The target is the replication protein RepA from Corynebacterium.

Target sequence: MRELNKPRSMDIYIWLTVKQYWLAKNNREAYTFTWDMIAANFATSEITSTTQMRDFRRRTKEAIEEVSKVWPNSGIEANTDGVTVTRTAPSVHQKPPRPELD

Starting binder sequence: SEKRRALFKEFFKEFSKALKAGDPEALLSALATYAKAVGQEDDVDFLADFFKEEPEEFQALWRKFFEFLAKAQ

The predicted pose of the binder on its target:
């Protein structure tokens, strides 16, 4: 279904917004959320096999790519270990002077 | 999956209304409702803090994503 990726992209966008704010508030540069942690947040059913996890990871990477079209340089990256979020500036469409407060 | 699609549709409707009304608290309310319904209650507090501290950035970020969602319907 065409709409399948949009709910997952929406979930990831909310999550990423929160994690970027969380990194800034806690003065953290980056955090890697394991695939098990990601599945706990975003999987619609329990993942019990290697095939299910591989399919989940693929679909999650696709949704991250869609988010990246809207929010370039958002600091989100999928990798073998999970999803890494690296702290970025608060604005995605503006390039304000960096508030070097943290 | 069907529950997530139903929650997404309700979010899209409420967020669209809030944008048309120019009501930033309603934008936050729509996001918070969705986040709470999908089990992200801790994220609700962070969303509210973000909105309070950076309301213009919050709105700009979510307006961009809403335009993306609107194309997908």
């Amino acid at each position: 279904m065409r709409e399948l990726n949009k709910p997952r992209s929406m979930d990831i966008y909310i999550w990423l917004t929160v994690k970027q704010y969380w990194l800034a508030k806690n003065n953290r540069e980056a955090y890697t959320f394991t695939w098990d942690m990601i599945a706990a947040n975003f999987a619609t059913s329990e993942i019990t096999s290697t095939t299910q996890m591989r399919d989940f990871r693929r679909r999650t990477k696709e949704a991250i790519e869609e988010v990246s079209k809207v929010w370039p340089n958002s600091g989100i990256e999928a990798n073998t270990d999970g999803v890494t979020v690296t702290r970025t500036a608060p604005s995605v469409h503006q390039k304000p002077p960096r508030p070097e407060l943290d | 999956s069907e529950k997530r699609r139903a929650l997404f549709k309700e979010f899209f409707k409420e967020f669209s209304k809030a944008l048309k009304a120019g009501d930033p608290e309603a934008l936050l309310s729509a996001l918070a409702t969705y986040a709470k319904a999908v089990g992200q209650e801790d994220d609700v507090d962070f969303l509210a803090d973000f909105f309070k501290e950076e309301p213009e950035e919050f709105q700009a970020l979510w307006r961009k994503f809403f335009e993306f969602l609107a194309k997908a319907q």

All structures and binding effects described here are predictions, and none has been measured.

## Round 1: D49→W/W62→Q/K64→V

The binder's D49 rests against target Y21, W62 against M10, Y13 and I14, and K64 against V70 and V92. Is D49→W/W62→Q/K64→V predicted to strengthen or weaken binding?

Result: Predicted to weaken it, so the starting design stays. The variant cannot be placed reliably on the target. Losing tryptophan's broad hydrophobic face is a plausible cause, though the mutations are not tested separately.

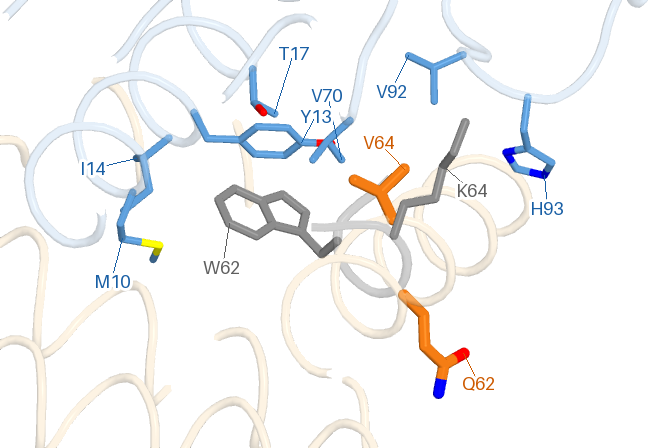
W62→Q/K64→V overlaid on the earlier pose near target M10, Y13, I14 and V70, with old side chains gray, new ones orange and target residues blue. Here and below, any dashes link polar atoms that lie close in one sampled model; a bond that most other predictions lack is treated as absent in the text.

## Round 2: F46→M/L61→I

Binder F46, in helix 3, touches target V18, Y21 and W22. L61, in helix 4, meets Y13, T17, W71 and V92, and its backbone hydrogen-bonds to Y13. May I ask whether F46→M/L61→I is bad news for predicted binding?

Result: No, it's good news, and both mutations are kept. M46 retains V18 and W22, I61 gives up only T17, and binder W62 gains a hydrogen bond to T17. The reshaped hydrophobic side chains may let the helices settle better, but neither can take sole credit.

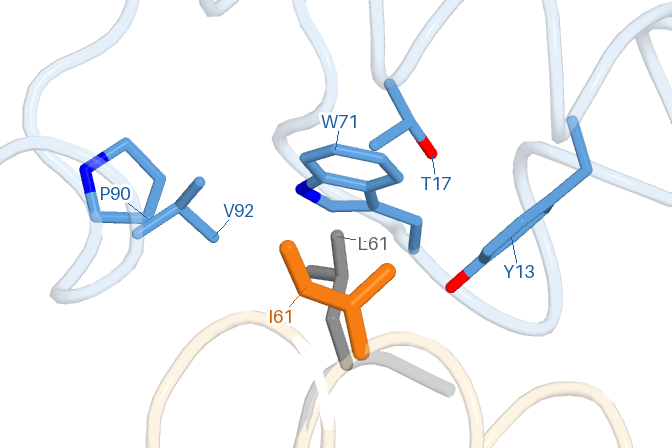
L61→I beside target Y13, T17, W71 and V92.

## Round 3: E57→H

Binder E57 only grazes the target loop at S91, V92 and H93. Should we expect E57→H to leave binding intact, or change it?

Result: Change it, for the worse, and the mutation is dropped. H57 merely brushes target S91 and K95, while binder I61 loses V92 and W62 loses its bond to T17. The ring may unsettle helix 4, at a cost that new contacts with target I14 and K19 do not repay.

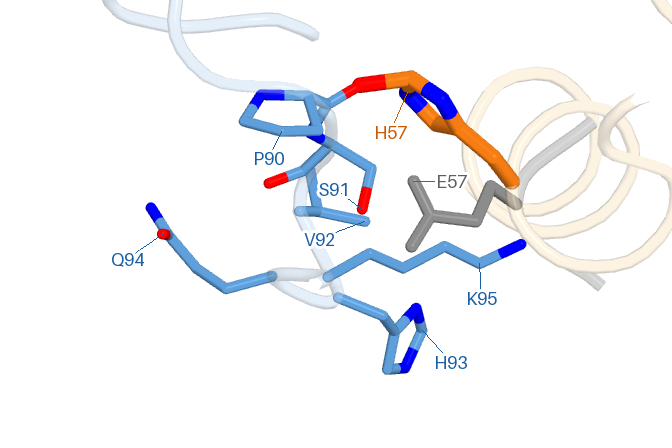
E57→H beside the target loop from P90 to K95.

## Round 4: R5→M/E57→T/F68→I

Binder R5 skims target E3 and L4, E57 skims the S91 loop, and F68 lies against K6, E66 and V70. Does R5→M/E57→T/F68→I leave predicted binding better or worse than in the best design so far?

Result: Neither; it looks about equal, and nothing is kept. The binder repositions, with M5 reaching target P7, T57 making no lasting contact and I68 holding only V70. Gains and losses appear to cancel.

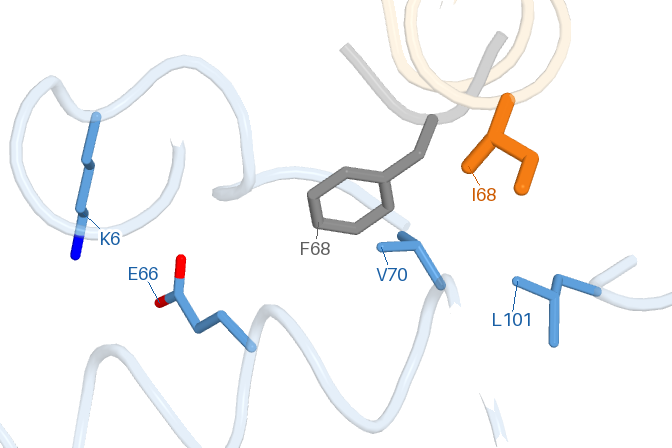
F68→I near target K6, E66 and V70.

## Round 5: F11→I/M46→Y

Binder F11 sits against target M10, and M46 against V18 and W22. Is F11→I/M46→Y predicted to strengthen or weaken binding?

Result: Predicted to weaken it, so both are discarded. I11 still meets M10 and Y46 adds Y21, but binder helix 4 loses contacts with target K6, T17 and V92. A local gain may be disturbing the fit farther away.

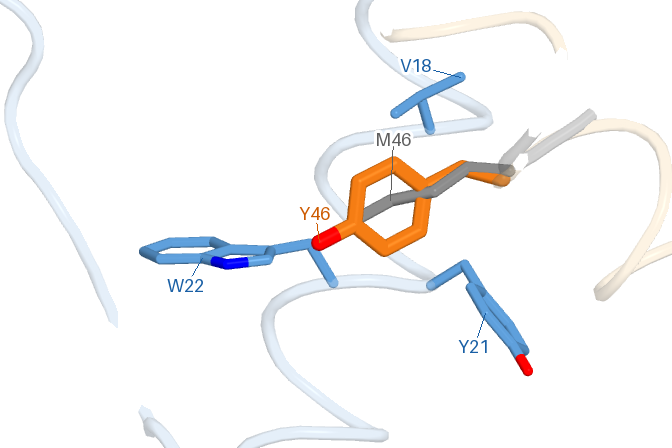
M46→Y against target V18, Y21 and W22.

## Round 6: Q40→R

Binder Q40, in helix 3, touches target D11 and hydrogen-bonds to its backbone. Is Q40→R bad news for predicted binding?

Result: No, it's good news, and R40 joins the best design so far. It lies against target W15 and F42 and hydrogen-bonds to both the side chain and backbone of N41. Arginine's reach and flat, hydrogen-donating tip probably suit this aromatic and polar patch, outweighing contacts lost at target K6 and V92.

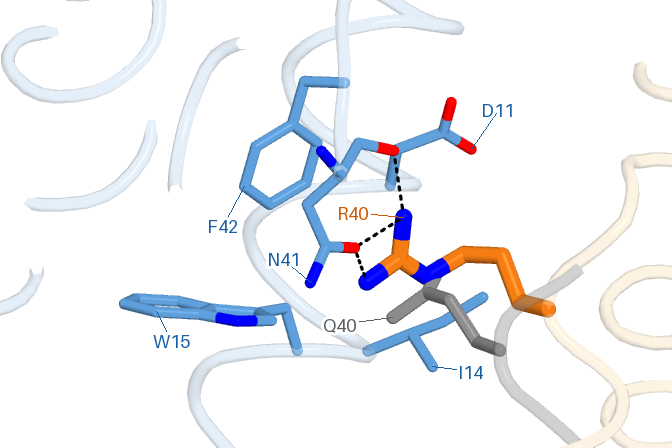
Q40→R among target D11, W15, N41 and F42.

## Round 7: R4→A/D49→V

Binder R4 forms a salt bridge with target D11, and D49 leans on Y21. Should we expect R4→A/D49→V to leave binding intact, or change it?

Result: Change it, for the worse, and neither is kept. A4 lacks the bridge and just brushes target P7, while V49 still meets Y21. The lost bridge could matter, as could valine's poor fit in a helix; this pairing cannot distinguish them.

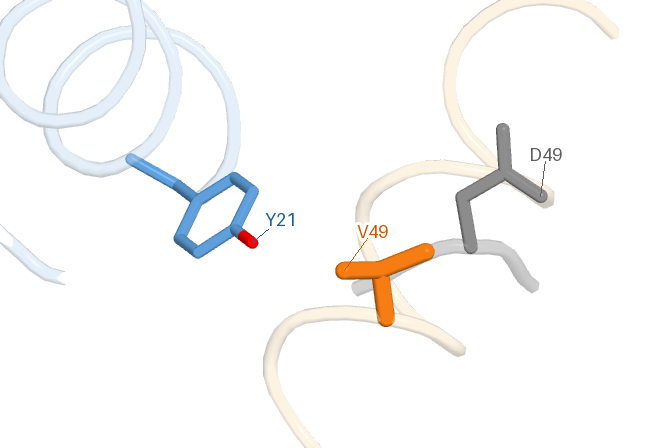
D49→V next to target Y21.

## Round 8: F8→K/E53→W/W62→L

Binder F8 touches target K6 and M10, and E53 touches and hydrogen-bonds to Y21. W62 covers M10, Y13 and I14 and bonds to T17. Does F8→K/E53→W/W62→L leave predicted binding better or worse?

Result: Much worse, with no dependable bound structure, so the variant is set aside. Lysine brings positive charge near target K6, tryptophan replaces a polar partner of Y21, and leucine cannot bond to T17. Any of these could contribute.

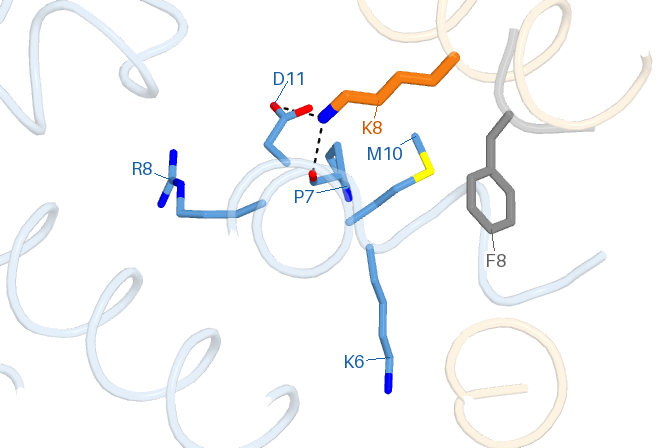
F8→K near target K6, P7 and M10.

## Round 9: L47→D/E57→D/I61→R

Binder L47 nestles against target I14, T17 and V18, while E57 has no lasting partner. I61 meets Y13 and W71, with a backbone bond to Y13. Is L47→D/E57→D/I61→R predicted to strengthen or weaken binding?

Result: Predicted to weaken it greatly, and all three are dropped. No trustworthy pose emerges. Charges at binder positions 47 and 61 would probably have to shed water against largely nonpolar surfaces, which is costly.

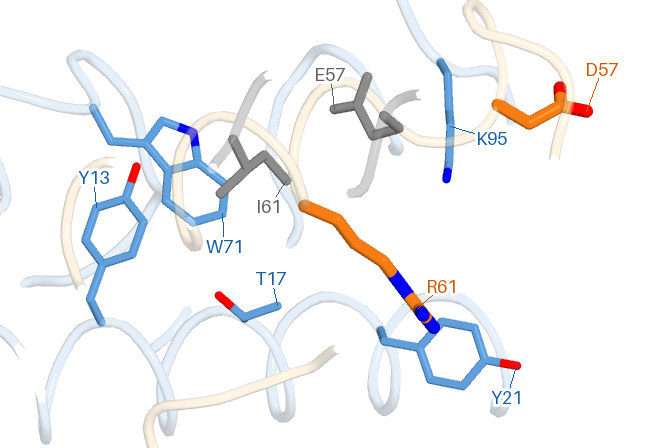
I61→R/E57→D overlaid on the earlier pose near target Y13, W71 and K95.

## Round 10: V38→P/F50→M

Binder V38, in helix 2, grazes target D11, and F50 presses against T17 and Y21. May I ask whether V38→P/F50→M is bad news for predicted binding?

Result: Yes, very bad news, so neither is kept. P38 makes no lasting contact and M50 keeps both partners. Despite some gains elsewhere, binder R40, L47 and I61 lose target F42, T17 and W71, respectively. Proline may distort the helix, or methionine may fill the ring's space poorly.

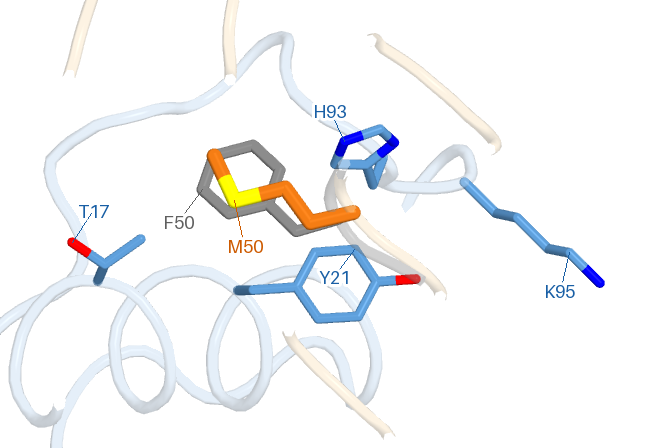
F50→M beside target T17 and Y21.

## Round 11: R5→M/I61→S

Binder R5 has no regular partner, while I61 lies against target Y13 and W71. Should we expect R5→M/I61→S to leave binding intact, or change it?

Result: Change it, for the worse, and the pair is discarded. M5 reaches target P7. S61 keeps the backbone bond to Y13 and adds another hydrogen bond, but the packing against both rings goes, as does binder W62's bond to T17. Since round 4 tolerated M5, the loss of hydrophobic bulk at 61 is the likelier cause.

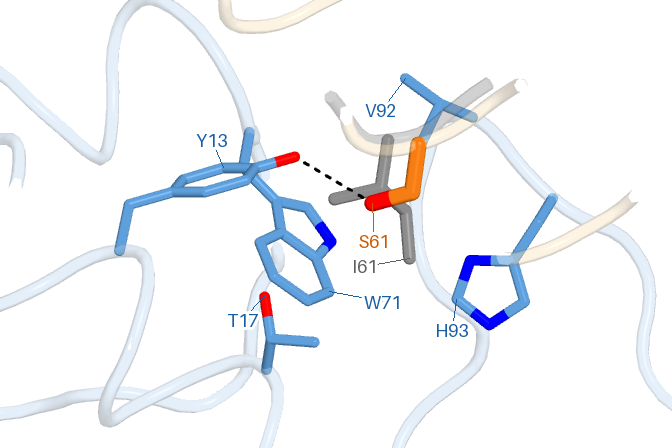
I61→S near target Y13, T17 and W71.

## Round 12: K64→P/F68→V

In helix 4, binder K64 skims target V70, and F68 touches E66 and V70. Does K64→P/F68→V leave predicted binding better or worse?

Result: Neither; it looks about equal, and the best design so far stands. P64 still skims V70, and V68 meets L4 and V70. Binder E57 gains target P90 and S91 while F65 loses S9. This edge of the interface may have room to adjust, even to proline.

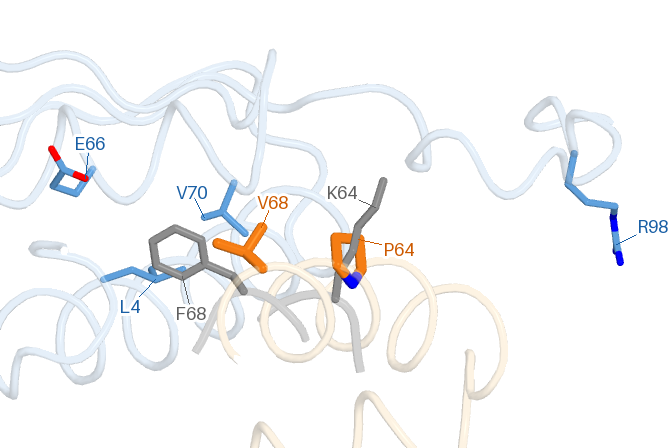
F68→V/K64→P near target L4, E66 and V70.

## Round 13: R5→Y/L47→D

Binder R5 makes no consistent contact, whereas L47 fits against target I14, T17 and V18. Is R5→Y/L47→D predicted to strengthen or weaken binding?

Result: Predicted to weaken it sharply, so both are dropped. As in round 9, a variant carrying D47 cannot be positioned with confidence. This suggests that the patch needs a nonpolar partner, although D47 is never tested alone.

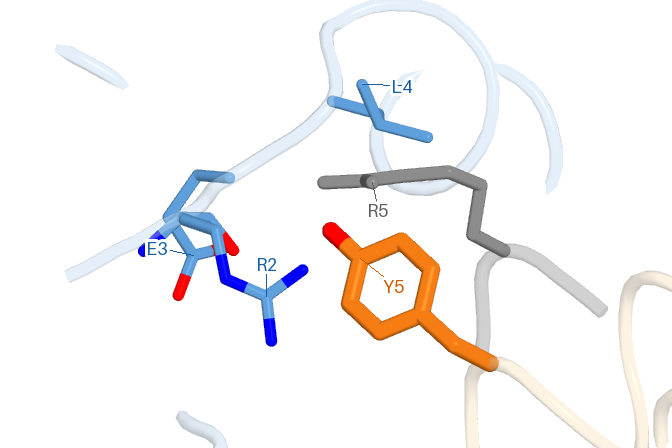
R5→Y overlaid on the earlier pose near target R2, E3 and L4.

## Round 14: R4→A/F8→M/A72→N

In helix 1, binder R4 pairs with target D11, and F8 meets K6 and M10. At the end of helix 4, A72 brushes K6. Is R4→A/F8→M/A72→N bad news for predicted binding?

Result: No, it's very good news, and all three are carried forward. A4 touches target P7, M8 spans K6, P7 and M10, and N72 rests against K6. Binder R40 takes over the salt bridge to D11 and gains I14. A closer fit around K6 and P7 may explain the gain, though no single mutation can be credited. R4 is evidently dispensable in this combination.

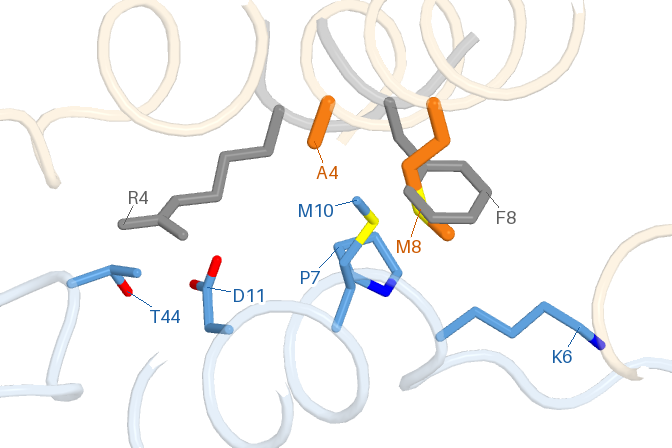
F8→M/R4→A beside target K6, P7, M10 and D11.

## Round 15: E53→D

Binder E53 touches and hydrogen-bonds to target Y21 and forms a salt bridge with K25. Should we expect E53→D to leave binding intact, or change it?

Result: Change it, much for the worse, so E53 stays. D53 keeps Y21 but loses K25, and binder helix 4 loses contacts with target K6, S9 and E66. Aspartate has the same charge but is one carbon shorter, so reach probably matters here.

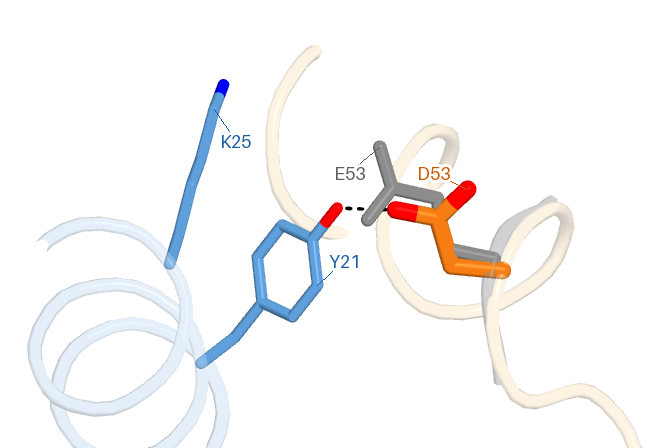
E53→D facing target Y21 and K25.

## Round 16: S16→P/E56→K/E57→K

Binder S16, in helix 1, has no regular target partner. E56 grazes target V92, and E57 rests against P90 and V92. Does S16→P/E56→K/E57→K leave predicted binding better or worse?

Result: Much worse, and none is kept. The new residues make no lasting contact, and the binder moves, with A4 losing target P7, M8 losing K6 and R40 losing I14. Proline may bend helix 1, though the charge reversals could also contribute.

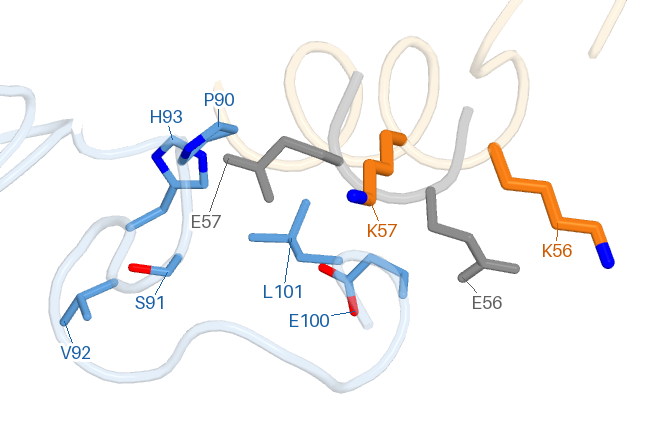
E57→K/E56→K near target P90, V92 and H93.

## Round 17: L31→I/F68→V

Binder L31, in helix 2, touches target I14, and F68 spans K6, E66 and V70. Is L31→I/F68→V predicted to strengthen or weaken binding?

Result: Predicted to weaken it greatly, so both are dropped. I31 keeps I14, V68 holds only V70, and binder R40 loses target D11 and I14. Round 12 tolerated V68, so either isoleucine's branching disturbs the fit or F68 matters more in this design.

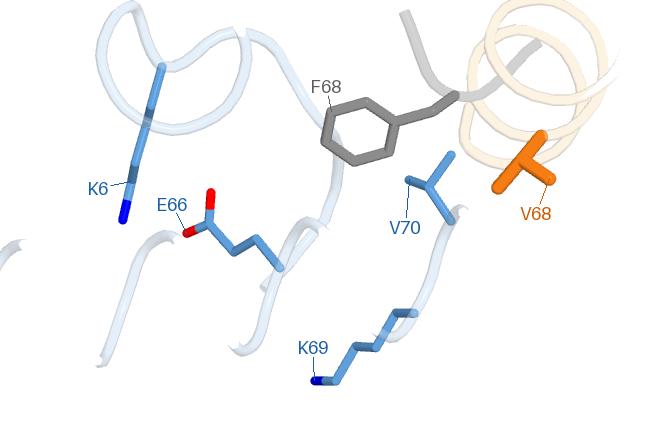
F68→V near target K6, E66 and V70.

## Round 18: E57→K

Binder E57 lies against P90 and V92 in the target's loop. May I ask whether E57→K is bad news for predicted binding?

Result: No, neither good nor bad, and E57 stays. K57 leaves the loop and binder R40 loses its bridge to target D11, suggesting that neither contact is essential. This also points to S16→P or E56→K as the likelier trouble in round 16.

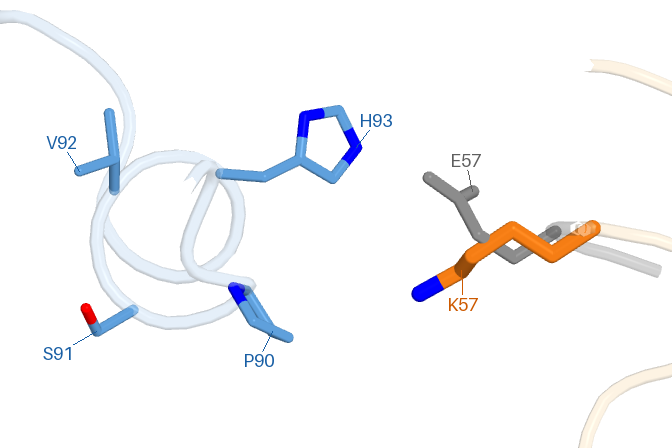
E57→K beside target P90, S91, V92 and H93.

## What the target wants

The best design overall comes from round 14 and carries R4→A/F8→M/Q40→R/F46→M/L61→I/A72→N. It is predicted to bind far better than the starting design, with a confidently modelled interface.

Final binder sequence: SEKARALMKEFFKEFSKALKAGDPEALLSALATYAKAVGREDDVDMLADFFKEEPEEFQAIWRKFFEFLAKNQ

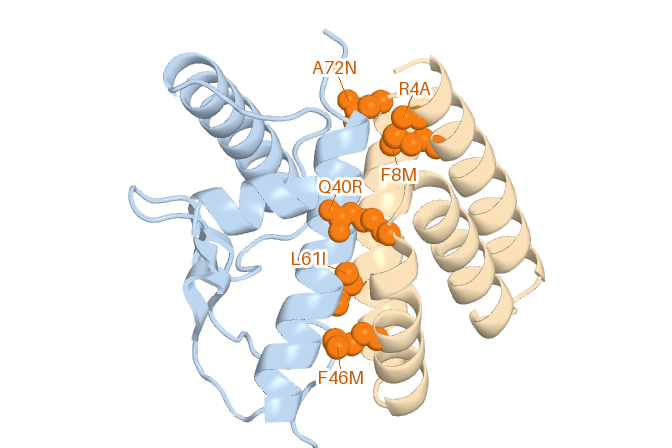
The final complex, with the target pale blue, the binder pale orange and side chains that differ from the start as orange spheres.

The predictions favor hydrophobic cover along the target's M10, Y13, I14, T17, V18, Y21 and W22, supplied by binder F11, L31, Y34, M46, L47, F50, I61, W62 and F65. Around target K6 and P7, they favor binder A4, M8 and N72 as a set.

The clearest preferences, each tested alone, are for long charged side chains: arginine at binder position 40, reaching target N41 and F42, and glutamate at 53, reaching Y21 and K25. Binder W62's hydrogen bond to target T17 also appears useful. Position 57 tolerates lysine but not histidine, and 68 accepts smaller hydrophobic residues in some combinations.

The predictions argue against shortening binder E53. More tentatively, since these mutations come in groups, they favor keeping W62 and L31, and avoiding charged or small polar residues at 47 and 61 and proline at 16 or 38.